# Mutations in a nanobody against an EthD family reductase

The target was an EthD family reductase from Betaproteobacteria, possibly one domain of it: MIKVVSLWALPAGMSEDEFESWYVGKHIGDAQKIPGLRRYTVNRVVPEERANTRFYRMAELGFDTMDAARAAFESEEWRYAFADAKRYIGEFMRFYFDSTDIKR

The starting nanobody, numbered sequentially rather than by an antibody scheme, was: QVQLQESGGGLVQAGGSLRLSCAASGSVSSKDDMGWYRQAPGKQREFVAISNDVITTYAGSVKGRFTISRDNAKNTVYLQMNSLEPEDTAVYYCNVDNGIRQYWGQGTQVTVSA

The predicted pose of the binder on its target:
């Protein structure tokens, strides 16, 4: 499985409340519409660790293949969702992993 | 691979205008995000404007004053900056994001004098 991981810092001067209102109220719904999305997990840095990192949120998007991930990122749904997100993202890192779940 | 060349920076008085240009070499699609970020001394780099074939969006601080446009035949993005303020002083960076990789220009200095 291909996992796309995005790490997001808050923009300078933006409150957590303003970010969360947009993120939960709009962005998650927009991101869920992208084609080929097999898994979607959103993460927020736990409160006791907020002072120890510059990042605030992490998203994980799962696709079957790199071709599926590329088709998703070329989609109208994604181009809208990510461009709409740009004003709400400070520092941003994106990683692509060939991911294997370890069964227990 | 994509290489980016910015131009059009300079010194201007408050209330004035500048037009930045960024020419891309290599494969850039109208579907890719092309746009602008800026970094003032002592501050983090911040979003200014981005455009793709679906949406154009601006930072709140520049909306109504700046206009992004693209010439896809020339693989070029422009930033028309009107009603410039001293707070707009920064190095302006061109950015292309194709969903897999980001590419950055070298930056062009914009200085707005009071």
């Amino acid at each position: 499985m291909i996992k796309v991981v995005s790490l997001w810092a808050l923009p300078a001067g933006m409150s957590e409340d303003e970010f969360e209102s947009w993120y939960v109220g709009k962005h998650i719904g927009d991101a869920q519409k992208i084609p080929g999305l097999r898994r979607y997990t959103v993460n927020r840095v736990v409160p006791e660790e907020r002072a120890n990192t510059r990042f605030y949120r992490m998203a994980e998007l799962g696709f079957d293949t790199m071709d599926a991930a590329r088709a998703a990122f070329e989609s109208e749904e994604w181009r809208y969702a990510f461009a709409d997100a740009k004003r709400y993202i400070g520092e941003f890192m994106r990683f692509y992993f060939d991911s294997t779940d370890i069964k227990r | 691979q994509v290489q980016l060349q910015e131009s059009g920076g300079g010194l201007v008085q408050a209330g004035g205008s500048l037009r930045l240009s960024c020419a891309a070499s290599g494969s850039v699609s109208s579907k890719d995000d092309m746009g602008w970020y800026r970094q003032a001394p002592g501050k983090q780099r911040e979003f200014v404007a981005i455009s793709n074939d679906v949406i154009t969006t601006y930072a709140g601080s520049v909306k109504g004053r700046f206009t992004i446009s693209r010439d896809n035949a020339k693989n070029t993005v422009y930033l028309q900056m009107n009603s410039l303020e001293p707070e707009d002083t920064a190095v302006y960076y061109c950015n292309v994001d194709n969903g897999i990789r980001q590419y950055w220009g070298q930056g062009t200095q914009v200085t707005v004098s009071a």

All structures and binding effects here were computed and would need confirming by experiment.

## p.Asp33Asn

In the binder's CDR1, Asp33 formed a salt bridge with target Lys86. The p.Asp33Asn candidate was predicted to bind far less tightly than the starting design. No reliable pose emerged. Asparagine has nearly the same shape but is neutral, which suggested that the charge mattered.

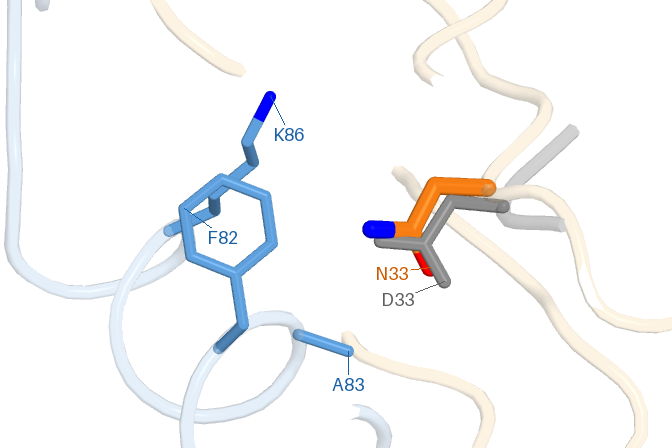
The p.Asp33Asn site near target Phe82, Ala83 and Lys86, with the old side chain gray, the new one orange and target residues blue. The close-ups each come from a single predicted structure, whose polar contacts are dashed; some don't hold up in repeat predictions, and the text doesn't count them.

## p.Ile100Phe

Ile100, in CDR3, rested against target Arg70. Modelling placed p.Ile100Phe about level with the starting design. The ring also reached target Met66, Phe73 and Tyr96, but the wider contact brought no evident gain, and isoleucine stayed.

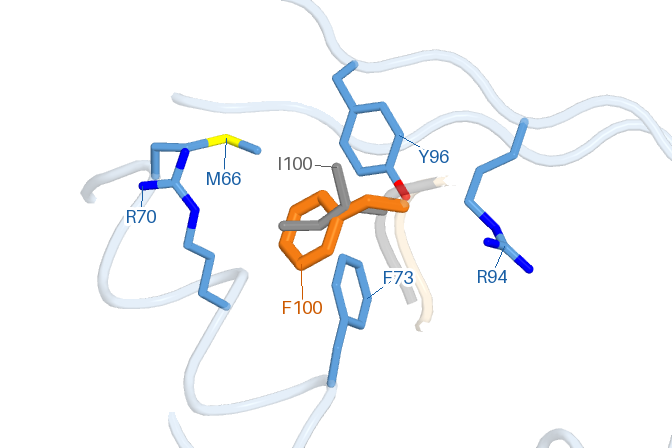
The p.Ile100Phe site with target Met66, Arg70, Phe73 and Tyr96.

## p.Thr57Val

Thr57, in CDR2, only grazed target Ala83. In a word, the prediction for p.Thr57Val was better, and it became the current lead. Valine packed against target Arg87. Exchanging a hydroxyl for a methyl probably suited the nonpolar stem of that arginine.

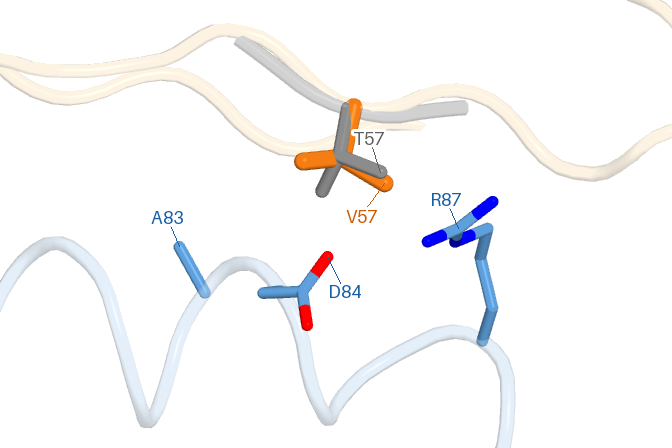
The p.Thr57Val site with target Ala83, Asp84 and Arg87.

## p.Gln102Tyr

Gln102, in CDR3, had no persistent contact with the target. The p.Gln102Tyr candidate was computed to leave the binder about as able to bind as the current lead. Tyrosine met target Phe92, apparently to little benefit, and was not kept.

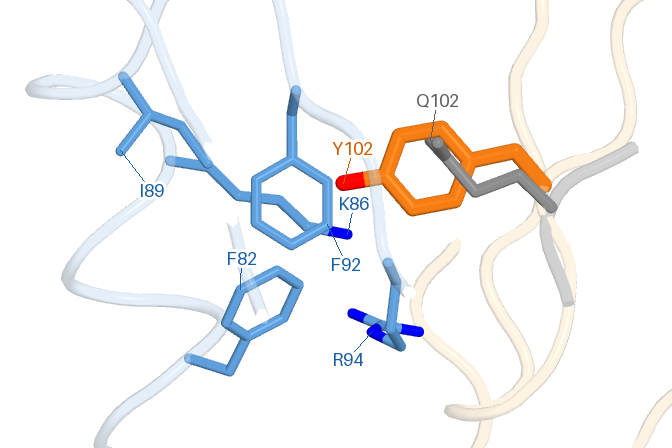
The p.Gln102Tyr site with target Phe82, Lys86, Phe92 and Arg94.

## p.Asp97Tyr

Asp97, in CDR3, had paired with target Lys86 at the start, but in the current lead its salt bridge was with target Arg94. The p.Asp97Tyr mutation was expected to raise affinity and was carried forward alongside Val57. Tyrosine packed against target Phe82 and Phe92 and hydrogen-bonded to Arg94, so it seemed to serve an aromatic patch while keeping a polar partner for the arginine. Elsewhere, binder Gln44 gained contact with target Ala12, and binder Val57 with target Ala83.

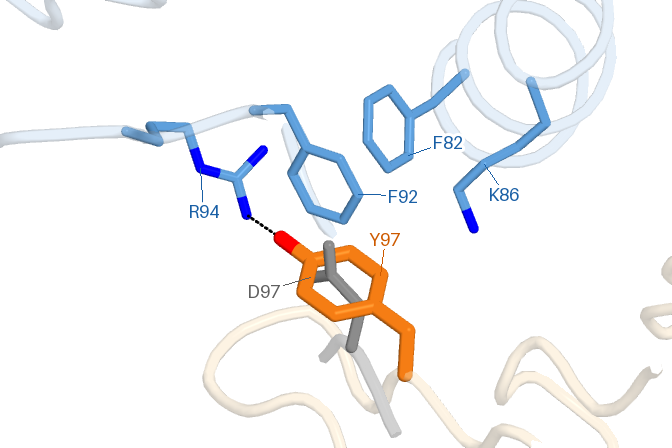
The p.Asp97Tyr site with target Phe82, Lys86, Phe92 and Arg94.

## p.Gly99Ala

The backbone of Gly99, in CDR3, hydrogen-bonded to target Arg94. The p.Gly99Ala candidate was predicted to bind less tightly than the current lead. That bond survived, so the contacts left the drop unexplained; the loop may have needed glycine's conformational freedom.

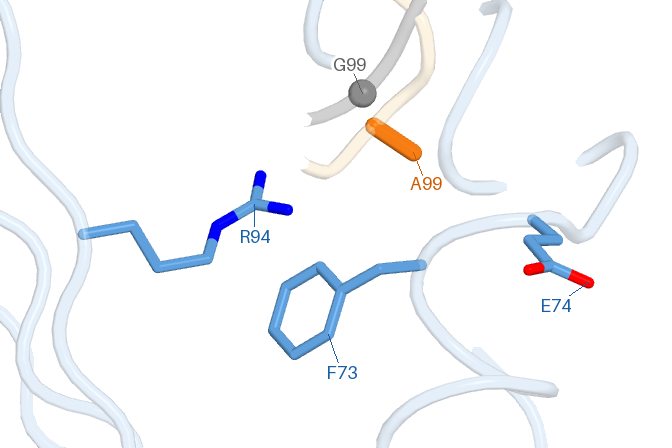
The p.Gly99Ala site with target Phe73, Glu74 and Arg94.

## p.Gln102Asp

In the current lead, binder Gln102 now lay against target Phe92. Modelling put p.Gln102Asp far below that lead. Aspartate made no lasting contact, while binder Tyr97 lost target Phe92 and binder Val57 lost target Ala83. A short, charged side chain probably suited this aromatic surface less than neutral glutamine or tyrosine did.

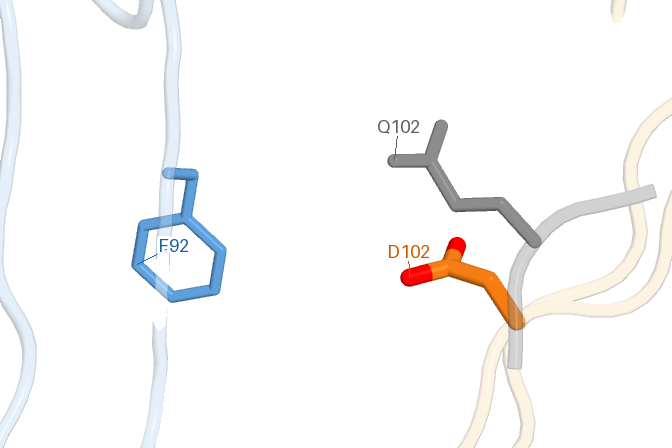
The p.Gln102Asp site with target Phe92.

## p.Val54Lys

Val54, in CDR2, nestled against Glu76, Arg79 and Tyr80 on a target helix. The computed verdict on p.Val54Lys was much worse than the current lead. The complex could not be modelled with confidence. Despite the nearby glutamate, a long cation may have fitted poorly into a snug site beside an arginine.

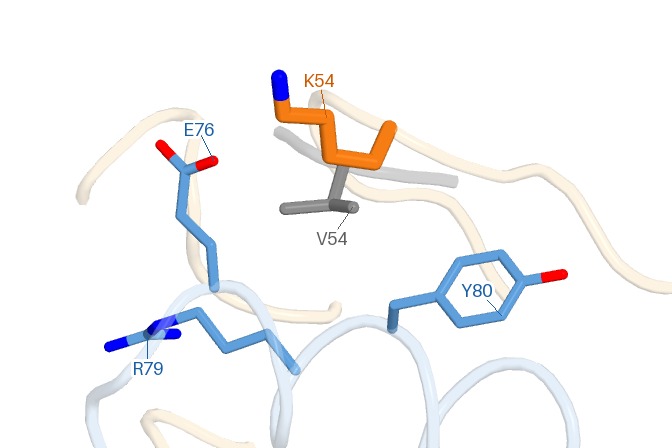
The p.Val54Lys site with target Glu76, Arg79 and Tyr80.

## p.Asp53Glu

Asp53, in CDR2, made a salt bridge with target Arg79. In the model, p.Asp53Glu left the binder less able to bind than the current lead. Glutamate hardly reached the arginine despite keeping the charge, so its extra methylene probably misplaced the carboxylate.

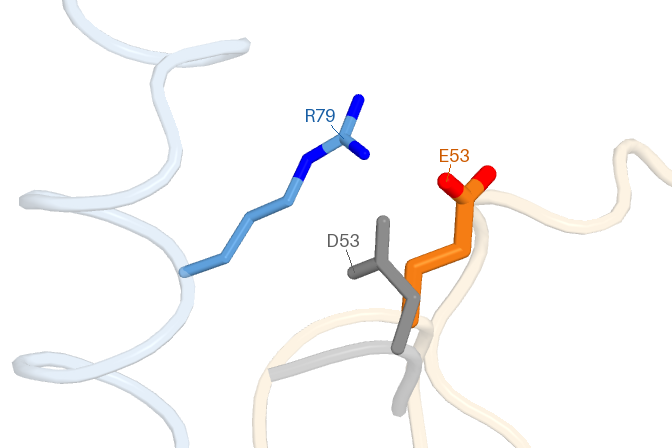
The p.Asp53Glu site with target Arg79.

## p.Asp53Tyr

The next candidate put an aromatic ring in place of the same partner of target Arg79. The p.Asp53Tyr mutation was expected to lower affinity relative to the current lead. Tyrosine packed against target Glu76 and Arg79, while binder Lys31 traded a like-charge approach to Arg79 for a backbone hydrogen bond. These gains apparently did not repay the lost salt bridge.

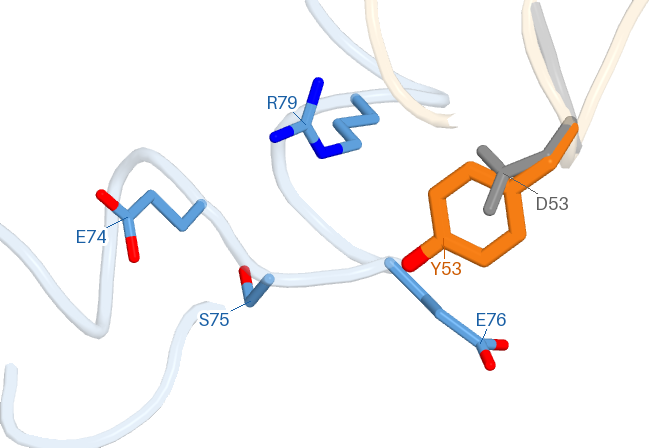
The p.Asp53Tyr site with target Glu74, Ser75, Glu76 and Arg79.

## p.Ile50Leu

Ile50, in CDR2, sat against target Ala83 and Lys86. The p.Ile50Leu candidate was predicted to bind about as well as the current lead. Leucine kept both contacts, suggesting that either branching pattern fitted at this size. Isoleucine was retained.

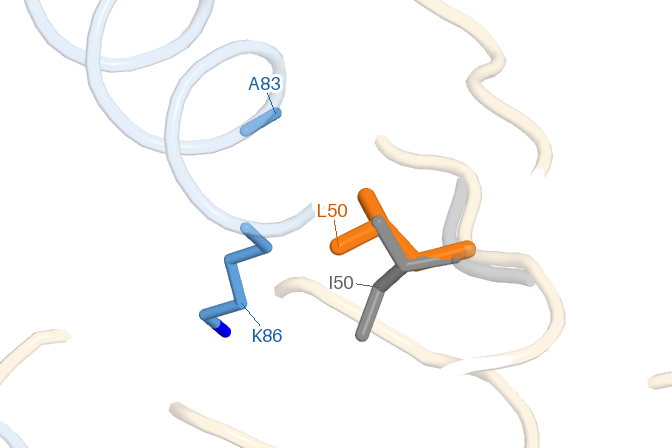
The p.Ile50Leu site with target Ala83 and Lys86.

## p.Tyr97Phe

Binder Tyr97 touched target Phe82 and Phe92 and hydrogen-bonded to Arg94. Modelling ranked p.Tyr97Phe far below the current lead. The ring kept both aromatic contacts, but the hydrogen bond went, as did binder Asp33's salt bridge to target Lys86 and binder Val57's contact with target Ala83. The hydroxyl therefore seemed to help hold the wider interface in register.

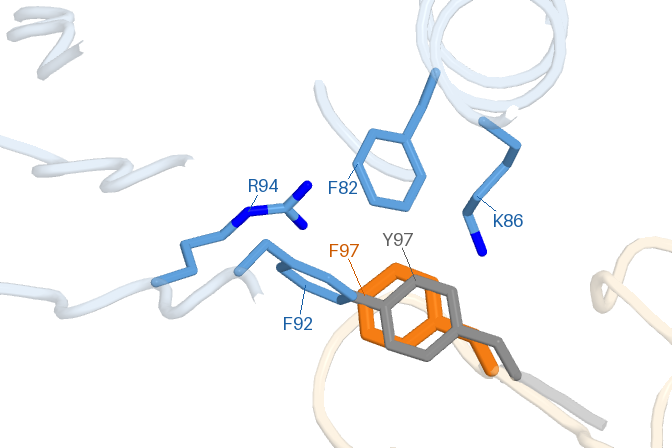
The p.Tyr97Phe site with target Phe82, Lys86, Phe92 and Arg94.

## p.Asp33Thr

Binder Asp33 still paired with target Lys86 in the current lead. Put briefly, the prediction for p.Asp33Thr was far worse. As with asparagine, there was no trustworthy pose, reinforcing the inference that a neutral polar group could not replace this carboxylate.

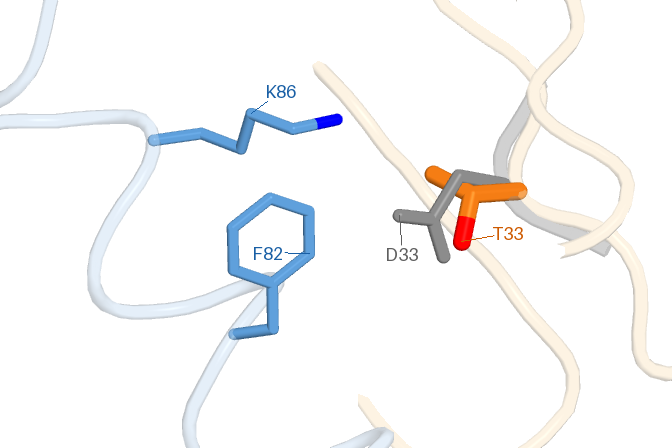
The p.Asp33Thr variant laid onto the earlier design's pose, with target Phe82 and Lys86.

## p.Ile50Tyr

This candidate returned to binder Ile50, which contacted target Ala83 and Lys86. The p.Ile50Tyr mutation was computed to leave the binder much less able to bind than the current lead. Tyrosine kept only Lys86, and binder Gly99 lost its backbone bond to target Arg94. Where leucine had fitted, the ring was probably bulky enough to shift the binder.

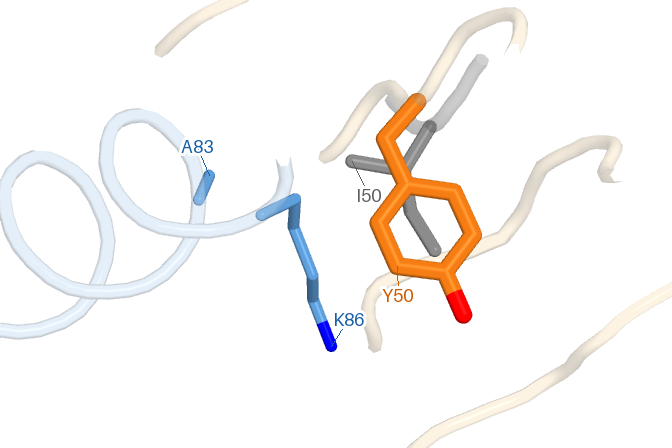
The p.Ile50Tyr site with target Ala83 and Lys86.

## p.Asn52Glu

Asn52, in CDR2, hydrogen-bonded to the backbone of target Arg79. The p.Asn52Glu mutation was expected to cut affinity sharply from that of the current lead. No convincing pose was found. Glutamate is longer and cannot donate a hydrogen bond to a backbone carbonyl, either of which could have been responsible.

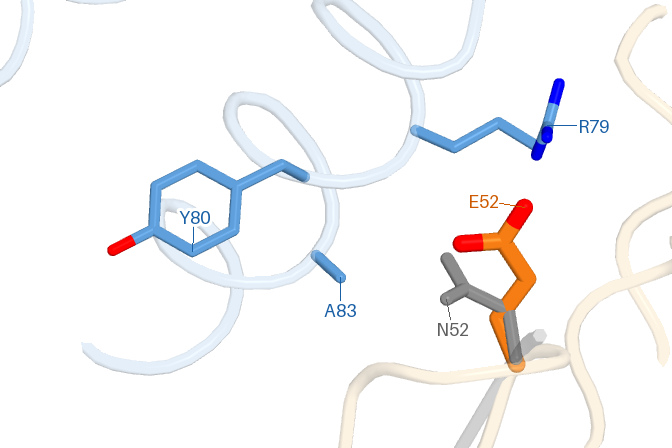
The p.Asn52Glu variant laid onto the earlier design's pose, with target Arg79, Tyr80 and Ala83.

## p.Tyr58Phe

Tyr58, in CDR2, merely brushed target Arg87. The p.Tyr58Phe candidate was predicted to bind roughly as tightly as the current lead. Phenylalanine was just as peripheral, so this hydroxyl seemed dispensable, though the mutation was not adopted.

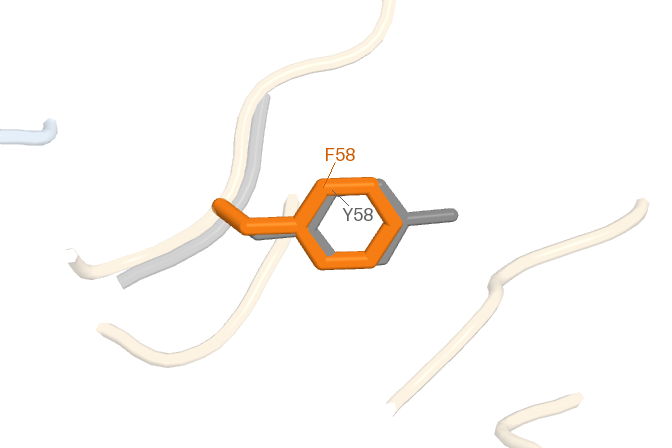
The p.Tyr58Phe site, with no target residue close enough to be drawn.

## p.Asp53Thr

Here threonine replaced binder Asp53, the salt-bridge partner of target Arg79. Modelling placed p.Asp53Thr far below the current lead. Threonine hydrogen-bonded to Arg79, and binder Tyr37 gained a hydrogen bond to target Lys86, but binder Asp33 lost its salt bridge and binder Gln44 lost target Ala12. Taken with glutamate and tyrosine, this suggested that the position needed both aspartate's charge and its short reach.

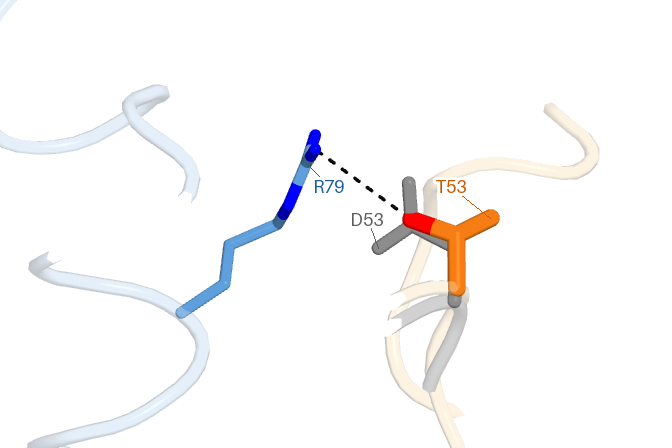
The p.Asp53Thr site with target Arg79.

## What the predictions favored

The best design was p.Thr57Val + p.Asp97Tyr, which had a confidently modelled interface and was predicted to bind far better than the starting nanobody.

Its sequence was: QVQLQESGGGLVQAGGSLRLSCAASGSVSSKDDMGWYRQAPGKQREFVAISNDVITVYAGSVKGRFTISRDNAKNTVYLQMNSLEPEDTAVYYCNVYNGIRQYWGQGTQVTVSA

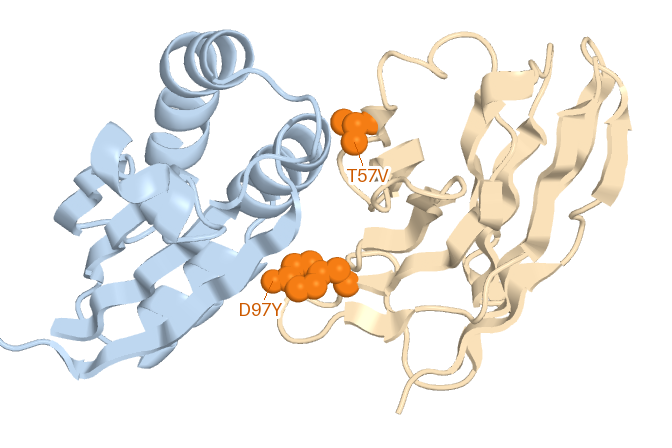
The whole final complex, with the target pale blue, the binder pale orange and the p.Thr57Val + p.Asp97Tyr side chains as orange spheres.

Along the target's helical surface, the predictions favored aspartates at binder positions 33 and 53, paired with target Lys86 and Arg79, and asparagine at 52 to bond with the Arg79 backbone. Around these they favored compact aliphatic side chains: isoleucine or leucine at 50, and valine at 54 and 57. Binder Phe47 and Ile55 also packed on this surface but were never varied.

At target Phe82, Phe92 and Arg94, the preference was for tyrosine at binder position 97, supplying both a ring and a hydroxyl, with glycine at 99 and a neutral residue at 102. Phenylalanine at binder position 58 or 100 made little difference.

The predictions argued against neutralizing either aspartate, lengthening the one at 53, removing the Tyr97 hydroxyl, adding bulk at 50 or 99, and introducing glutamate at 52, lysine at 54 or aspartate at 102.